Engineer: The target is a DUF488 domain-containing protein.

Target sequence: MYHAGSTLKPFNLRRCAYMSLQTLPIKQPRSIIDGLRISVMSRHTLSDGKTLDPEITNNLFDIHLPELGPPPKLVGGYYRREVSWSEFVVKYLEYIRQEEVIIILWDLILLSQEINVTLLCIENSPQFCHRRLLAQECQRLSSQVDVNIL

Starting minibinder: MTEKEKELIKQLRKLLKEYDEGLEFFREYGKNRADKEGARETFFAMQKLRKKMYKLIKELIEEEEK

Predicted complex (target, then binder):
């Protein structure tokens, strides 16, 4: 029998109260709370899409998942201002909702229940960044994911 | 329980153990961050394990319904 006003049930506690999925700029130095740092950039290049960014060093991330980066045509269209941000959002969400991509979002959701996960991309603000769209889509797929978009 | 059901459960136990080993790899990954290819391989191996377990769960349900 469940008691009104009782303490939290021990069987419903997560392994750690802070198992979460967050976003950060890739160039932000690692913090202990970041856990597994995953780059979701399509390429680790400068804005020309060809020149490697010397400031994106291997110590900034643990895994690179370019599969979660925007497709080249979408990124190019946005840079050339052929695609607005609102159009980018629609097309990017269509992309990540495809069967072979959305399964990776489920991998992230399930992993984030066991360890902290941080999604990384280049923008300092998440406002116009696909990392925010990814984190929000993970939360839409599972209400149990604790998301912190930075 | 049929012999087929027993075999399917045995296979599921093995796959779950391998999946848990993948989780432990990531819990300890900070000890050696040089193995980027190994981390990516482990990430997708765990996805493959989940697909295999789902398929075996479906087979187990179908066998029970006979």
């Amino acid at each position: 029998m469940y008691h009104a006003g009782s303490t939290l049930k021990p069987f419903n506690l997560r392994r750690c109260a802070y198992m979460s999925l967050q976003t950060l700029p890739i160039k932000q130095p690692r913090s202990i709370i970041d856990g597994l740092r995953i780059s979701v950039m399509s390429r680790h290049t400068l804005s020309d899409g060809k020149t490697l960014d010397p400031e994106i060093t291997n110590n900034l991330f643990d895994i690179h998942l370019p599969e979660l980066g925007p497709p080249p045509k979408l990124v190019g269209g946005y840079y050339r201002r052929e695609v607005s941000w609102s159009e980018f959002v629609v097309k990017y969400l269509e992309y990540i909702r495809q069967e072979e991509v959305i399964i990776i979002l489920w991998d992230l959701i399930l992993l984030s229940q066991e360890i902290n996960v941080t999604l990384l991309c280049i923008e300092n603000s998440p406002q116009f960044c696909h990392r925010r769209l990814l984190a929000q889509e993970c939360q839409r797929l599972s209400s149990q994911v604790d998301v912190n978009i930075l | 329980m049929t012999e087929k059901e027993k075999e399917l459960i045995k296979q599921l136990r093995k796959l779950l153990k391998e999946y848990d080993e993948g989780l432990e790899f990531f819990r300890e990954y900070g000890k050696n961050r040089a193995d980027k290819e190994g981390a990516r391989e482990t990430f997708f191996a765990m996805q493959k394990l989940r697909k295999k377990m789902y398929k075996l769960i479906k087979e187990l349900i179908e066998e029970e319904e006979k």

Analyst: Every structure and outcome here is a computed view of the interface, and none is a laboratory measurement.

Engineer: The first round makes the substitution Q47M in the binder's second helix. How does it fare?

Analyst: It scores below the starting design, which remains the working design. Q47 lies against target I103 and D107 and hydrogen-bonds to D107, whereas methionine touches I104 instead. Binder Y19 picks up a bond to D107, but binder F43 loses touch with that aspartate and R50 with target L110. The rearrangement apparently costs more than it returns.

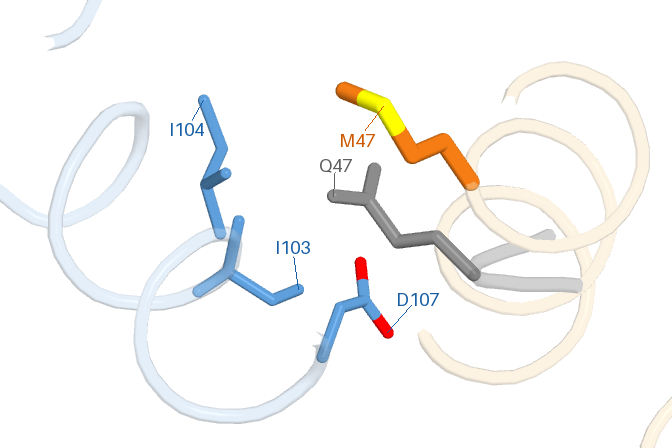
Q47M beside target I103, I104 and D107, with the old side chain gray, the new one orange and target residues blue. Here and below, any dashes link polar atoms that lie close in one sampled model; the description keeps to bonds found in a majority of the models.

Engineer: What about F26S with R27E, in the first helix?

Analyst: The modelled interface deteriorates sharply. F26 nestles among target L36, I63 and L111, while the small serine only grazes L36 and I115. Reversing the charge at 27 trades a salt bridge to target E114 for contact with I115. Either loss could be responsible.

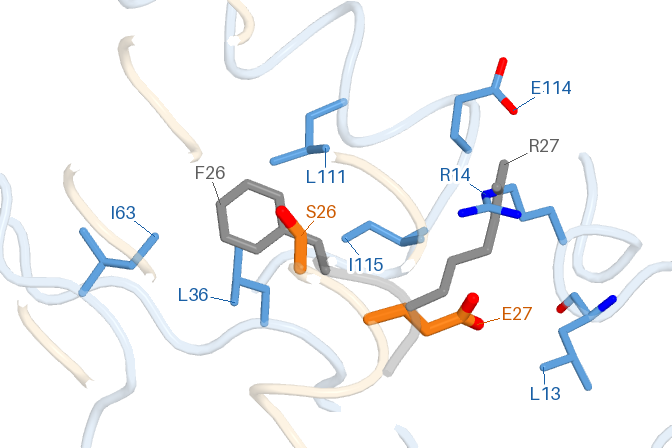
F26S and R27E, with target residues including L36, I63, L111, E114 and I115.

Engineer: Next come L23Y and K36V, one in each helix.

Analyst: The calculation strongly disfavors them. Tyrosine keeps leucine's contact with target E114 and adds L110 and L111, though binder R50 moves from L110 to I103. Valine stays beside target D62 but cannot make lysine's hydrogen bonds to the backbone of N58 and F61. Wider contact at 23 does not rescue the pair.

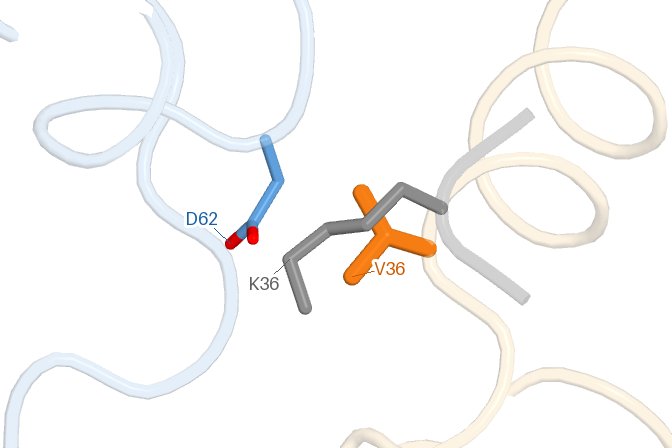
K36V near target D62, with the old binder laid onto the new pose.

Engineer: And Y19I together with R50K?

Analyst: That is a large predicted loss, and the binder has no reliable placement. In the working design, Y19 just brushes target L110, while R50 rests on L110 and forms a salt bridge with D107. Without a trustworthy pose, I cannot say what either replacement does.

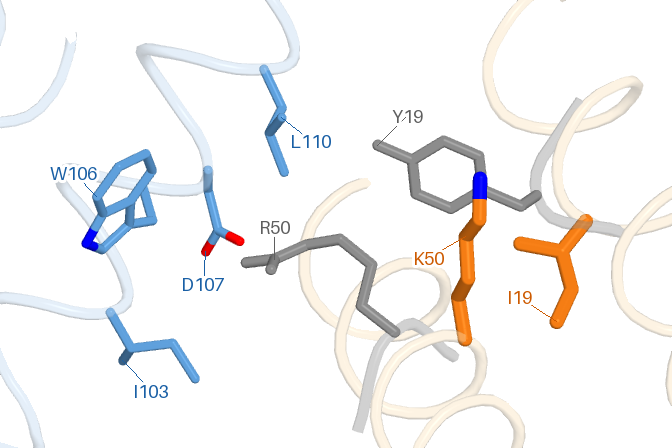
Y19I and R50K near target I103, W106, D107 and L110, with the variant laid onto the earlier pose.

Engineer: Suppose Q47M is paired with K51Y, a turn further along the helix.

Analyst: The pair scores far below the working design. Methionine touches target I104 and D107, again without glutamine's hydrogen bond. K51 leans on target I103, but tyrosine finds no stable partner. Since Q47M alone costs less, K51Y probably adds to the damage.

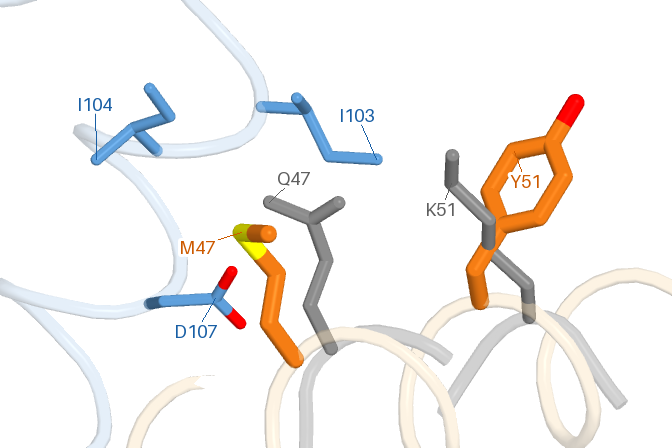
Q47M and K51Y beside target I103, I104 and D107.

Engineer: How do two leucines do, F26L and K36L?

Analyst: They are predicted to be damaging. Leucine at 26 keeps target L111 but loses L36 and I63. Leucine at 36 stays by target D62 without lysine's backbone bonds. The pose also shifts, with binder F43 leaving target D107 and L108 and reaching L36, so the cost is hard to assign.

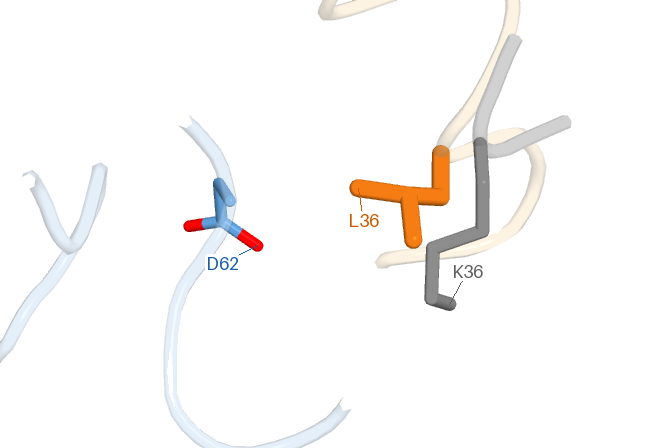
K36L near target D62, with the old binder laid onto the new pose.

Engineer: What happens with T2S, near the binder's N-terminus, and Q47K?

Analyst: The calculation disfavors this heavily. Neither residue at position 2 has lasting contact with the target. Lysine at 47 leaves target I103 and D107 for I104 and a salt bridge with E67. I suspect that move, although it is not isolated. A new salt bridge evidently does not guarantee a gain.

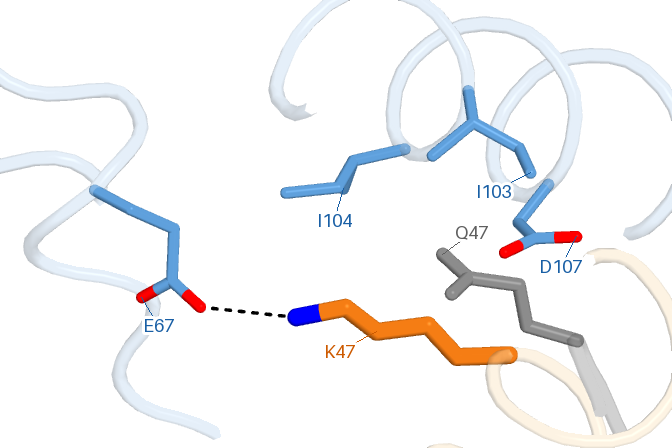
Q47K among target E67, I103, I104 and D107.

Engineer: What does F26D do by itself?

Analyst: It brings a large predicted loss. The ring's contacts with target L36, I63 and L111 give way to glancing ones with L111 and I115. A short, charged side chain is a poor match for this greasy patch, which suggests that removing the ring also hurt in the serine variant.

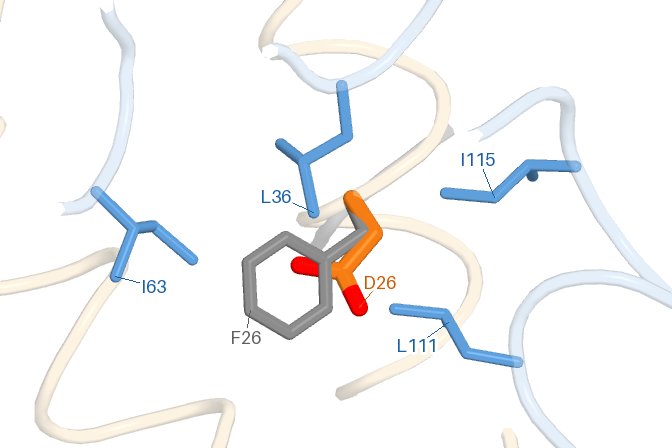
F26D facing target L36, I63, L111 and I115.

Engineer: Take R27L with K36D.

Analyst: The modelled interface deteriorates. Leucine touches target I115 but gives up the salt bridge to E114. Aspartate hardly reaches target F61 and D62, loses the backbone hydrogen bonds and puts a negative charge near another. Both changes plausibly contribute.

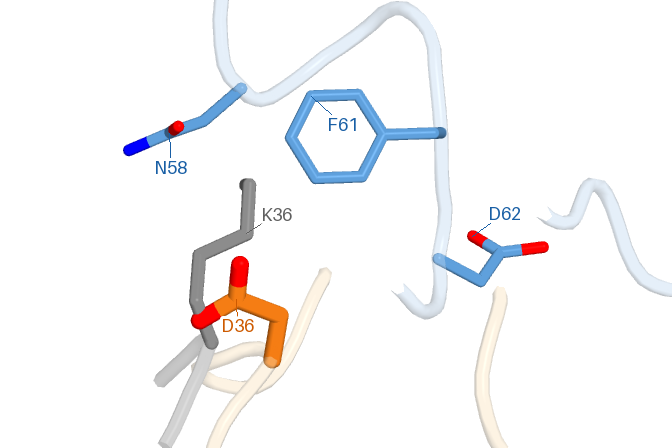
K36D near target N58, F61 and D62.

Engineer: And K36Y with R50V, both in the second helix?

Analyst: They score far below the working design. Tyrosine retains only the contact with target D62. Valine, probably too short, loses arginine's hold on target D107 and L110 and gains nothing in its place. The two effects cannot be separated.

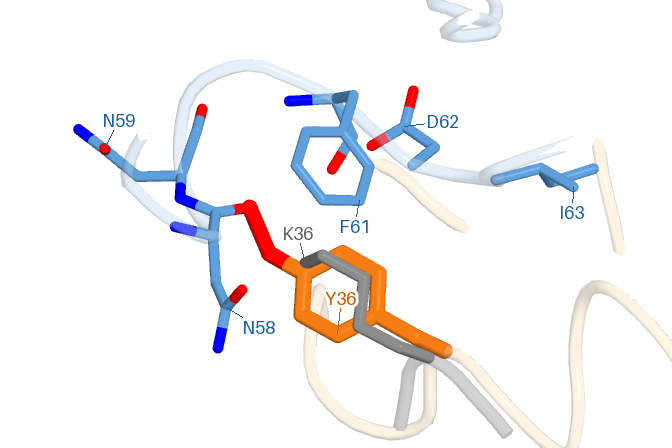
K36Y beside target N58, N59, F61, D62 and I63.

Engineer: What if F26L comes with R27A?

Analyst: That is predicted to be very damaging. Leucine again holds only target L111, and alanine merely skims I115, with no bridge to E114. Binder F43 also loses target D107 and L108. Every variant so far that removes F26 or R27 does worse, though R27 has never changed alone.

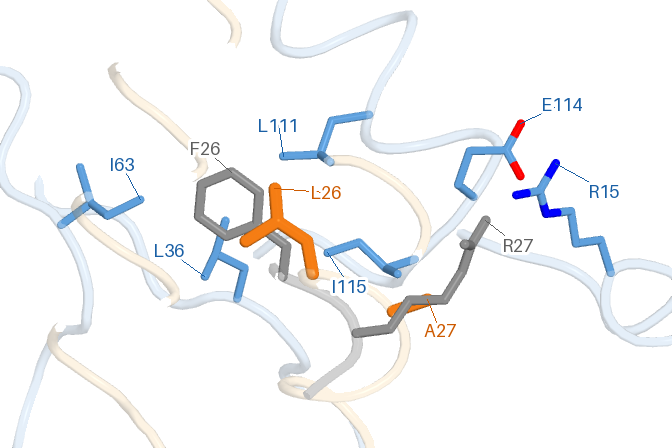
F26L and R27A, with target residues including L36, I63, L111, E114 and I115.

Engineer: How does Y19I fare alone?

Analyst: It is strongly disfavored, and again no dependable pose emerges. Tyrosine's faint contact with target L110 does not explain so large an effect. This substitution could account for the earlier loss with R50K, so the lysine's own effect remains unknown.

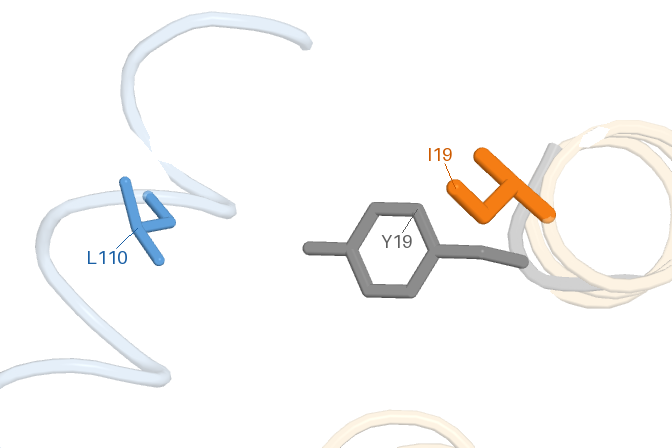
Y19I near target L110, with the variant laid onto the earlier pose.

Engineer: Now K36L with R50F.

Analyst: This is a predicted gain, and it becomes the working design. Leucine at 36 keeps contact with target D62 while shedding the backbone bonds. Phenylalanine gives up the salt bridge to target D107 and spreads across I103, W106 and L110, a hydrophobic surface suited to a ring. Binder Q47 lets go of D107, while Y19 now hydrogen-bonds to it and settles on L110. R50F looks the likelier source of the gain, but neither substitution is seen alone.

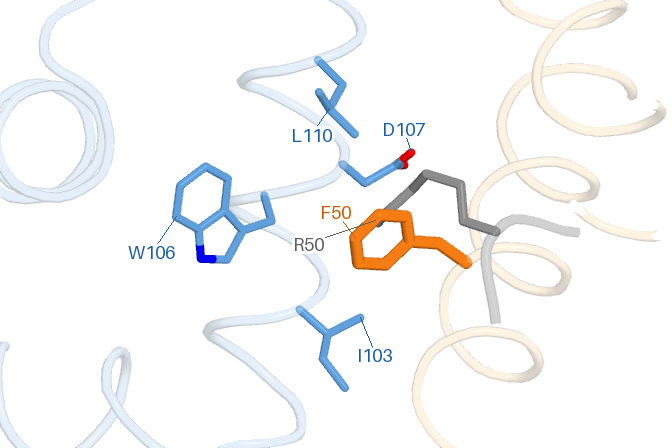
R50F beside target I103, W106, D107 and L110.

Engineer: On that new background, what does F43N do in the second helix?

Analyst: The modelled interface deteriorates badly. F43 sits among target L36, I38, I63, L65, L108 and L111. With asparagine the binder takes a different pose, in which this residue touches target I115 and N116 and bonds to the N116 backbone. I infer that the ring anchors the binder in a way a small polar group cannot.

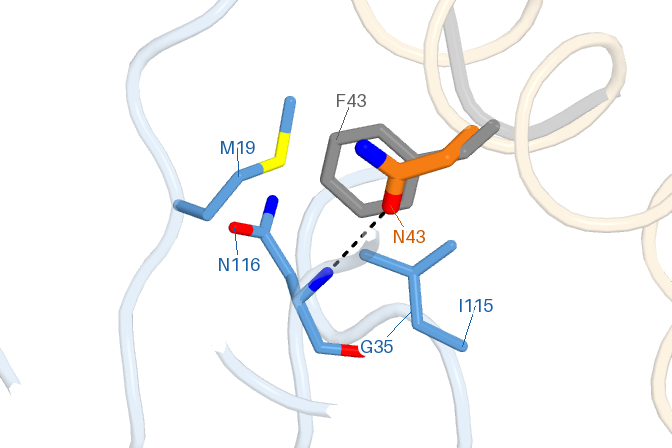
F43N with target M19, G35, I115 and N116, the old binder laid onto the new pose.

Engineer: What about asparagine in the first helix, Y19N?

Analyst: It scores far below the working design. Tyrosine's hydrogen bond to target D107 and contact with L110 both vanish, as does binder L23's contact with target L111. With neither isoleucine nor asparagine serving here, the position seems to need tyrosine's size and reach.

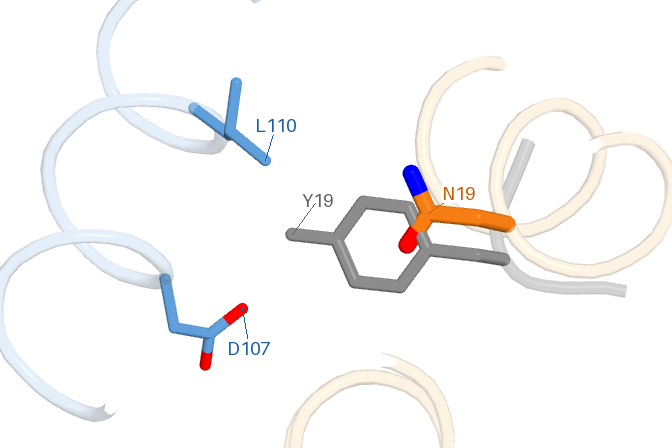
Y19N near target D107 and L110.

Engineer: And F44H, next door to F43?

Analyst: It is predicted to be tolerated, scoring about level, and is not carried forward. F44 touches target I63 and L65, whereas histidine has no persistent contact. Those contacts therefore seem far less important than its neighbor's.

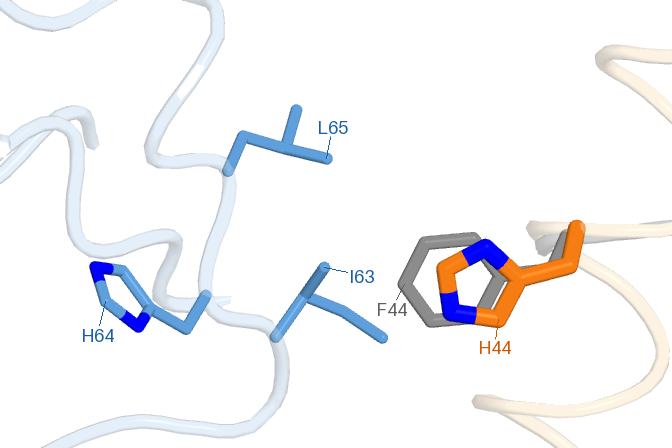
F44H near target I63, H64 and L65.

Engineer: What does R33L do, in the loop between the binder's helices?

Analyst: The modelled interface improves, and the substitution is kept. Arginine hydrogen-bonds to the backbone of target G35 but sits close to target R30, another positive charge. Leucine rests against G35 without that repulsion, which probably outweighs the lost bond. Binder R27 also gains closer contact with target E114, while R40 loses I63.

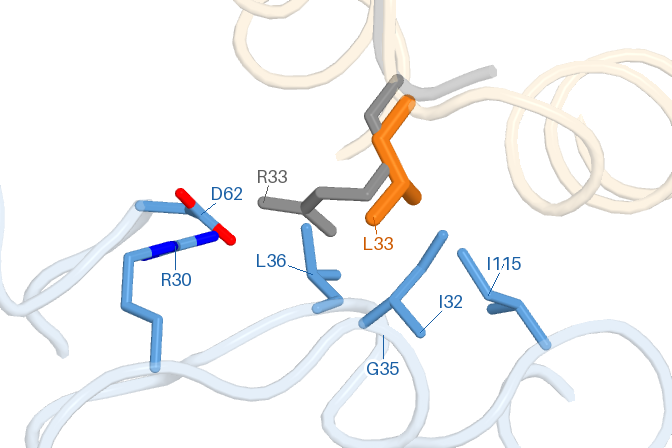
R33L among target R30, I32, G35, L36, D62 and I115.

Engineer: Which design is best overall?

Analyst: The one carrying R33L, K36L and R50F. It scores above the start, and its interface is predicted with confidence.

Final minibinder: MTEKEKELIKQLRKLLKEYDEGLEFFREYGKNLADLEGARETFFAMQKLFKKMYKLIKELIEEEEK

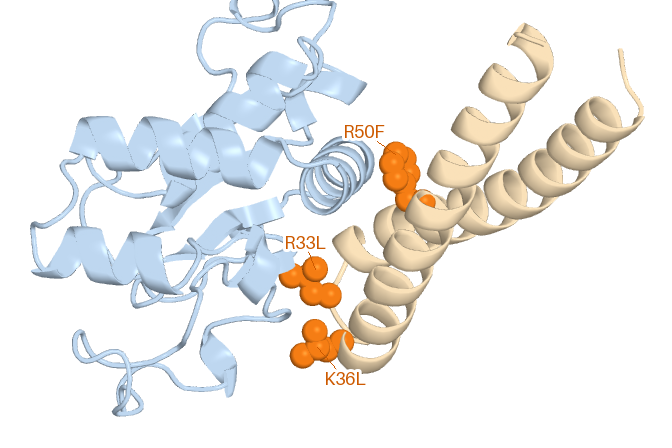
The final complex, with the target pale blue, the binder pale orange and side chains that differ from the start as orange spheres.

Engineer: So what does this target want from a binder?

Analyst: The predictions favor large aromatic side chains on its hydrophobic surface. Binder F43 fills the patch formed by target L36, I38, I63, L65, L108 and L111, and F26 covers target L36, L111 and I115. Binder Y19 supplies both a ring for target L110 and a hydroxyl for D107. Phenylalanine at 50 appears to suit target I103, W106 and L110, though its gain comes jointly with K36L.

Around that core, the calculations favor a neutral leucine at binder position 33 over a positive charge near target R30. Binder R27 seems worth keeping for its salt bridge with target E114, and so does Q47, since no variant replacing it improves. Binder Y54 and K58 also reach target E99 in the final model, but their value is untested.

The main thing to avoid, by these predictions, is a smaller or more polar replacement at binder positions 19, 26 or 43. There is more freedom at 44, where histidine is tolerated, and at 36, where the best design does without lysine's hydrogen bonds.